Target, DNA polymerase III subunit chi from Gammaproteobacteria: MTRVDFYLTSEINAQEILRLACRVLEKAYEQNCQVYVLAESMIQANQLNDLLWTFRDVSFIPHQLVGESLPIPPPIQIGCDIEQSPTQEVLLNLQKNIPENFDQFQRIIEIVPNDESFHQHALEHQQFFEAHTCEIHRHDLRKK

Starting binder: DDDDDDFDALLELLEEEEEEEQSEEVKELRKQLKKEMWKEFLEEAAEEGNVEGVYSPSAMRKLAIKTLYRLSIILAAMRQQ

Predicted starting complex, target first:
Amino acid sequence: MTRVDFYLTSEINAQEILRLACRVLEKAYEQNCQVYVLAESMIQANQLNDLLWTFRDVSFIPHQLVGESLPIPPPIQIGCDIEQSPTQEVLLNLQKNIPENFDQFQRIIEIVPNDESFHQHALEHQQFFEAHTCEIHRHDLRKK
Amino acid sequence: DDDDDDFDALLELLEEEEEEEQSEEVKELRKQLKKEMWKEFLEEAAEEGNVEGVYSPSAMRKLAIKTLYRLSIILAAMRQQ
């Protein structure tokens, strides 16, 4: 049974959304999770990859773009094609649509920007996941 | 007199300093240095067969501190030119 976590943020700016993604990835890494990030495009994948290098100057969040040749694969890998995922533990879905093989993941994470259209999409995703017996968790980061 | 307290204080000080304005040149230098230190670290670990815990938070934090120390030396040298 797949668990789904929605992070509702007060931000709408794309750069701040990616910074939140970095914080989510940092938390998952600290919990020893293997994560595949499904970016909207390779442009977004590259932006996130670069941001993870500079996100916290006093730490390394081990990551790569999927398909890069590293001697030891890191726990966080980023791409824009669900078929390239090297893990079935955690999916950070930054795409608008839910991938068809979503139920192969133990956990799915989605970030919901503070915009009416994104809120509507998140509701549709929640209804979809509920119809497929997923366990839903909501994290409202908009509080002070 | 706890060594962890001194270490955490140093990390917080370094983070505050980096939150200040930095030129895009310094940000790019920092990024490239982190990548270089990372690559060397992984290559050494793979050659020695020491792959367990290579991505542990403790190991990565130590690598980050080494990187910031190297960056401070480079920046100091640039100021003396």

Nothing here is measured in the lab: the structures are computed, and each effect is judged from a model's prediction of the interface.

## Design 1: E18Y+S56I+L63F

When it comes to E18Y+S56I+L63F, predicted binding gets worse. Binder E18 sits against the like-charged target D57, while tyrosine finds no steady partner. I56 keeps the backbone hydrogen bond to target Y29, and F63 rests on target F60 as leucine does. Elsewhere, binder M60 gains contact with target Y29, and binder K34 loses its hydrogen bond to the target S59 backbone. No single mutation can be blamed, and the starting binder remains the parent sequence.

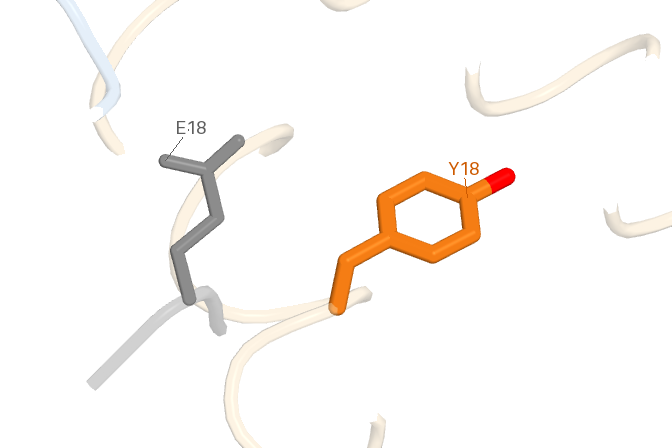
E18Y, with no target residue near enough to draw; close-ups show the old side chain in gray, the new one in orange and target residues in blue. Dashes in these pictures mark polar contacts in a single prediction; the discussion ignores those that don't recur across predictions.

## Design 2: L11V+M60Q

The modelled effect of L11V+M60Q is weaker binding than the parent sequence. In helix 1, V11 still touches target V58, and in helix 3, Q60 still lies against target F60 and P62. The partners are unchanged, but a shorter side chain and a more polar one may cover these nonpolar residues less well. Neither mutation is kept.

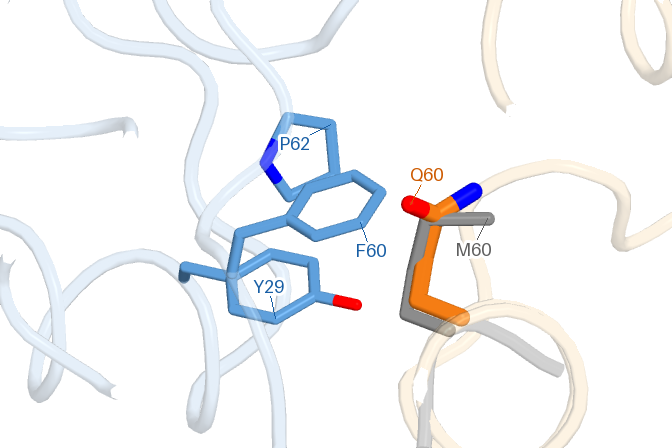
M60Q with target Y29, F60 and P62.

## Design 3: E15Q

Following E15Q, the binder is expected to bind about as tightly as the parent sequence. The helix 1 glutamate leans on target V58, whereas glutamine makes no lasting contact. That contact appears dispensable, and E15 stays.

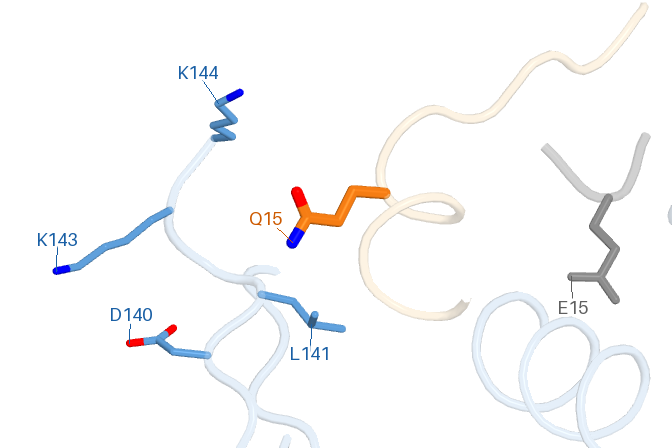
E15Q with target D140, L141, K143 and K144.

## Design 4: R30S+K35S+L68I

Predicted affinity falls with R30S+K35S+L68I. In the parent sequence, binder R30 forms a salt bridge with target D57, binder K35 lies along target W53, and binder L68 touches target D57 and V58. Serine is probably too short for either of the first two roles, but the model cannot place this design reliably, so its contacts are unknown. All three mutations are dropped.

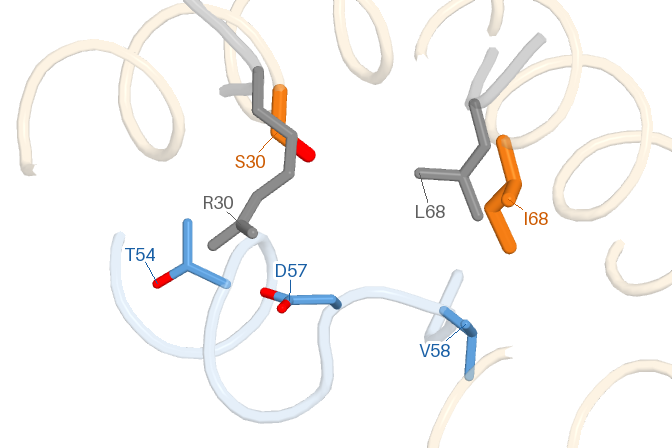
L68I and R30S with target T54, D57 and V58.

## Design 5: Y55E+L63Y

With Y55E+L63Y in place, the binder is predicted to fall far short of the parent sequence. Binder Y55, in the loop before helix 3, nestles among target P62, I72, P73, P74 and P75 and hydrogen-bonds to the I72 backbone. Binder L63 meets target F60. The new design has no dependable bound structure. A charge among the prolines could be costly, as could a bulkier residue beside target F60, and neither is retained.

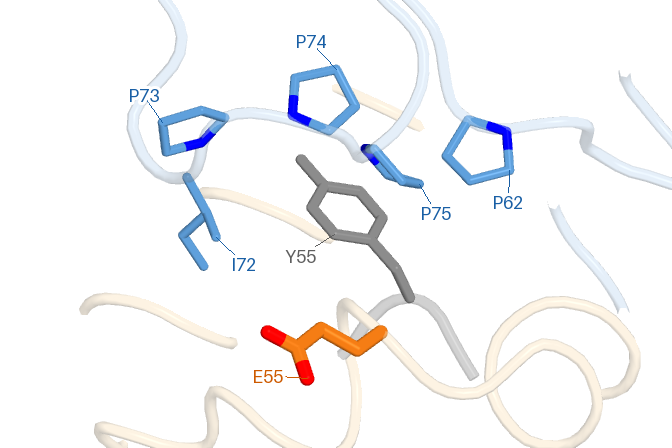
Y55E laid onto the earlier design's pose, with target P62, I72, P73, P74 and P75.

## Design 6: R30A

For R30A, computed binding stays about where it was. Alanine gives up the salt bridge from helix 2 to target D57, the binder shifts, and binder L68 also leaves D57. The bridge therefore seems optional, and its loss alone is unlikely to explain design 4. The parent sequence keeps R30.

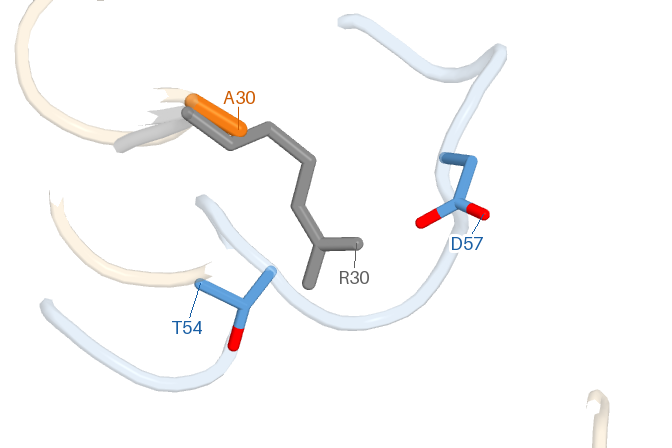
R30A with target T54 and D57.

## Design 7: Y55N

The effect of Y55N is an improvement in predicted binding. Asparagine keeps the backbone hydrogen bond to target Y29 and the contacts with target P62 and P75, but lets go of I72, P73 and P74. The binder settles differently, bringing its L42 onto target I72 and taking its E18 away from the like-charged target D57. A small, neutral side chain may let the surrounding surfaces fit better, even though it touches less itself. This design becomes the parent sequence.

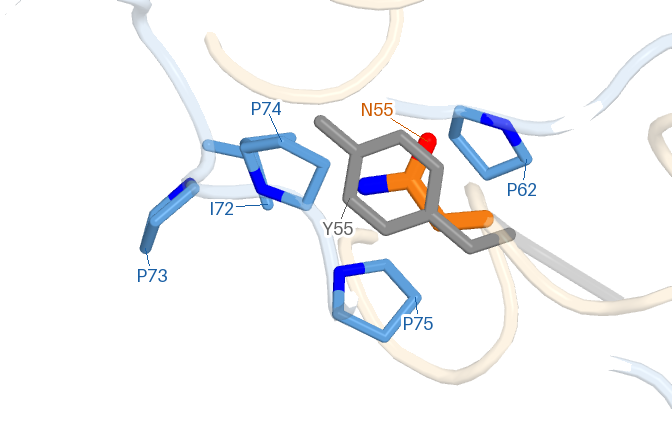
Y55N with target P62, I72, P73, P74 and P75.

## Design 8: K27I

Following K27I, the binder is expected to hold the target more tightly. The helix 2 lysine only grazes target T54, while isoleucine sits firmly against it, plausibly because a branched nonpolar side chain suits threonine's methyl group. Binder E19 also loses an unfavorable approach to target D57. K27I is carried forward.

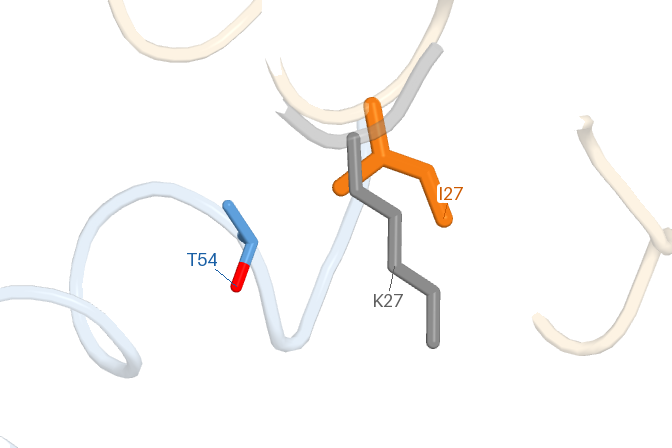
K27I with target T54.

## Design 9: D4W

Predicted affinity is roughly unchanged by D4W. Near the start of helix 1, the aspartate forms a salt bridge with target R3 and touches target H139, but also lies close to the negative target D5. Tryptophan trades these for contact with target R107. Binder E19 now meets target R56 and again approaches D57. Gains and losses may cancel, and the mutation is not adopted.

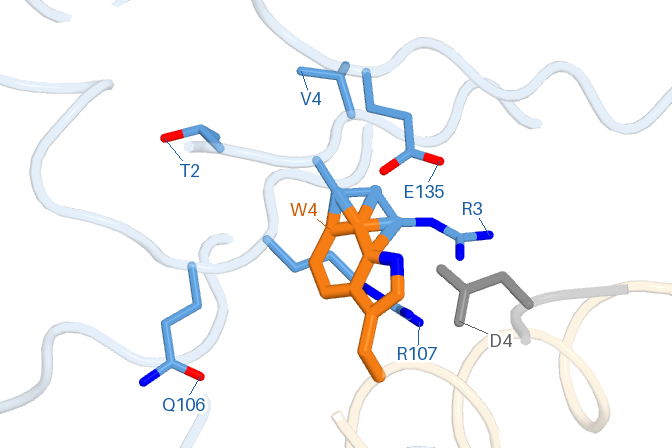
D4W with target T2, R3, V4, Q106, R107 and E135.

## Design 10: Q22R+K35E

With Q22R+K35E in place, the binder outperforms the parent sequence in the prediction. Binder Q22, in the loop before helix 2, hydrogen-bonds to target D57, whereas arginine has no steady partner in this model. E35 keeps lysine's contact with target W53 and adds a hydrogen bond to it, at the price of sitting near the negative target D50. Binder W38 also reaches target H63. The new hydrogen bond may help, but the mutations are not tested apart here. Both join the parent sequence.

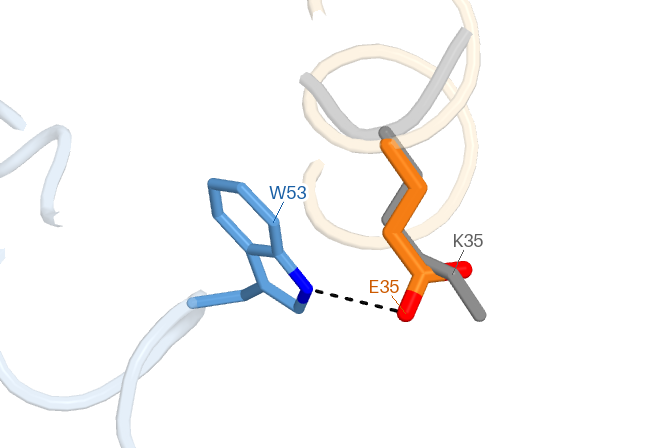
K35E with target W53.

## Design 11: K34P+L42E+T67S

When it comes to K34P+L42E+T67S, modelled binding gets far worse. Binder K34 hydrogen-bonds to the backbone of target W53, R56, D57 and S59 and lies against W53 and F60. Binder L42 covers target P71 and I72, and binder T67 brushes target F60. No reliable complex emerges for the new design. Proline cannot donate those hydrogen bonds and may distort helix 2, while glutamate brings charge to a nonpolar patch. Either could account for much of the loss, and the whole set is discarded.

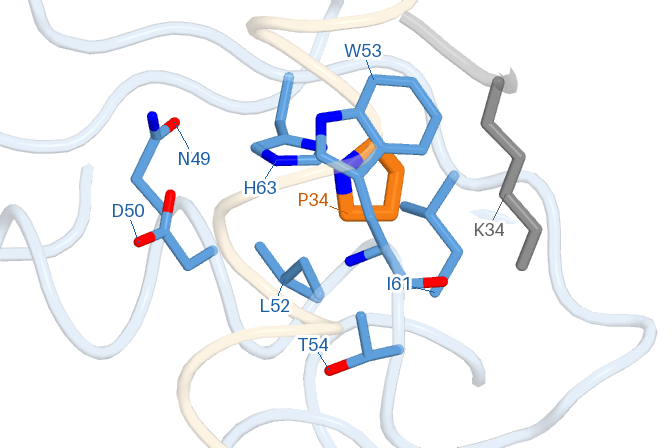
K34P laid onto the earlier design's pose, with target N49, D50, L52, W53, T54, I61 and H63.

## Design 12: I27K+E35K+N55Y

The computed effect of I27K+E35K+N55Y is much weaker binding. These reversions leave Q22R as the only change from the start. K27 again only skims target T54, K35 lacks the hydrogen bond to target W53, and Y55 returns to the target's I72–P75 stretch. Binder A64 gains target S59, but binder K31 loses its packing against target D50, K34 its bond to the target D57 backbone, and W38 its contact with target H63. Q22R alone apparently cannot sustain the earlier gains, and the parent sequence stands.

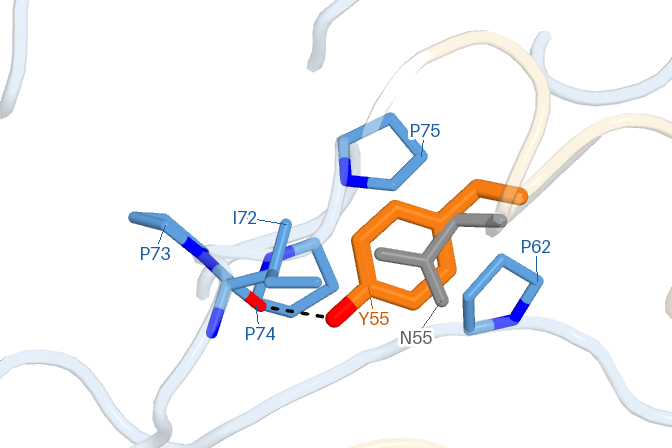
N55Y with target P62, I72, P73, P74 and P75.

## Design 13: K31I+A46I+A64L

Following K31I+A46I+A64L, the binder is predicted to bind more tightly. In helix 2, I31 gives up lysine's salt bridge with target D50 but stays against target D50, W53 and T54. I46 extends alanine's contact with target I72 to P71, and in helix 3, L64 reaches target V58 as well as F60. Binder F7 gains target L141. Meanwhile, binder I27 leaves target T54, L68 leaves target V58, and K34 loses its bond to the target R56 backbone. Better nonpolar coverage probably outweighs these losses, although no mutation can be credited alone. All three are carried forward.

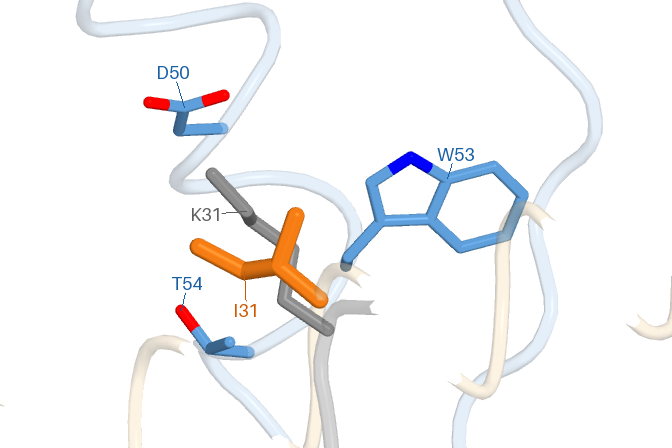
K31I with target D50, W53 and T54.

## Design 14: N55Y

Predicted affinity declines with N55Y. Tyrosine regains target I72, P73 and P74 and the hydrogen bond to the I72 backbone, and binder L64 picks up target S59. However, binder L14, K39 and L42 lose target R23, L70 and I72, respectively. Together with design 7, this suggests that the large ring makes its contacts at the expense of the wider fit. N55 stays.

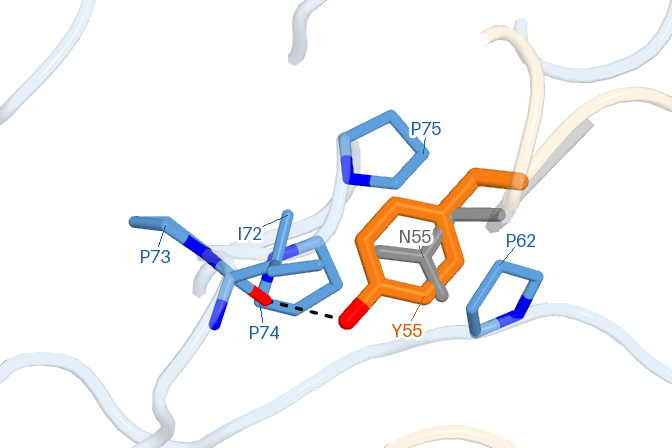
N55Y with target P62, I72, P73, P74 and P75.

## Design 15: D3E

With D3E in place, the binder roughly matches the parent sequence in predicted binding. At the start of helix 1, aspartate only brushes target R3, and glutamate only brushes target K27. Neither seems to contribute much, and D3 remains.

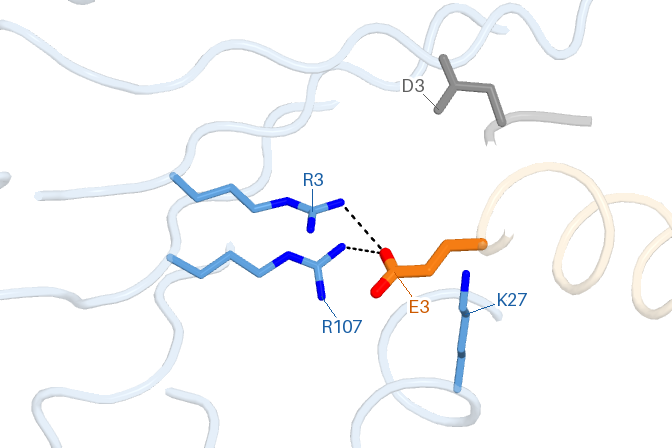
D3E with target R3, K27 and R107.

## Design 16: F7L

For F7L, expected binding holds about level. The helix 1 phenylalanine rests on target L141, while leucine has no steady partner, and binder L14 loses target R23. These contacts appear to matter little, and the mutation is not kept.

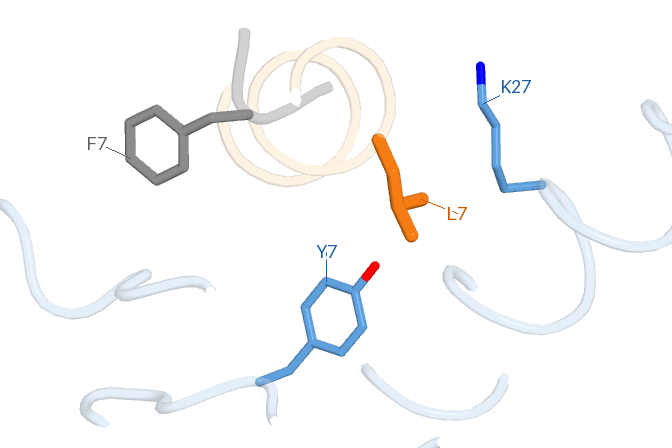
F7L with target Y7 and K27.

## The best design

Design 13 is the best overall, carrying Q22R+K27I+K31I+K35E+A46I+Y55N+A64L. It is predicted to bind far better than the starting binder, with a confidently modelled interface.

Final binder: DDDDDDFDALLELLEEEEEEERSEEVIELRIQLKEEMWKEFLEEAIEEGNVEGVNSPSAMRKLLIKTLYRLSIILAAMRQQ

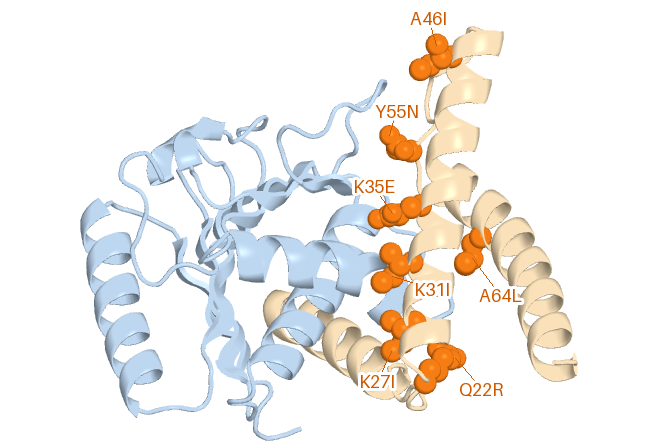
The whole final complex, with the target in pale blue, the binder in pale orange and side chains that differ from the start as orange spheres.

## What the target wants

The predictions favor nonpolar coverage of target W53, F60, P62 and the L70–P75 loop. Binder W38 spans this surface, with I31 at target W53 and T54, L42 and I46 at target I72, and M60, L63 and L64 around target F60. Isoleucine is preferred to lysine at binder position 27, although its contact with target T54 does not persist.

The favored polar residues are binder K34, which bonds to the target backbone, and E35, which bonds to target W53. At binder position 55, small, neutral asparagine is preferred to tyrosine. The binder R30 salt bridge to target D57 looks optional, and the substitutions tried at binder positions 3, 4, 7 and 15 make little difference.

The predictions argue against proline at binder position 34, negative charge at 42 or 55, a polar residue at 60 and aromatic rings at 63. Each of these appears only alongside other mutations, so the individual warnings are tentative.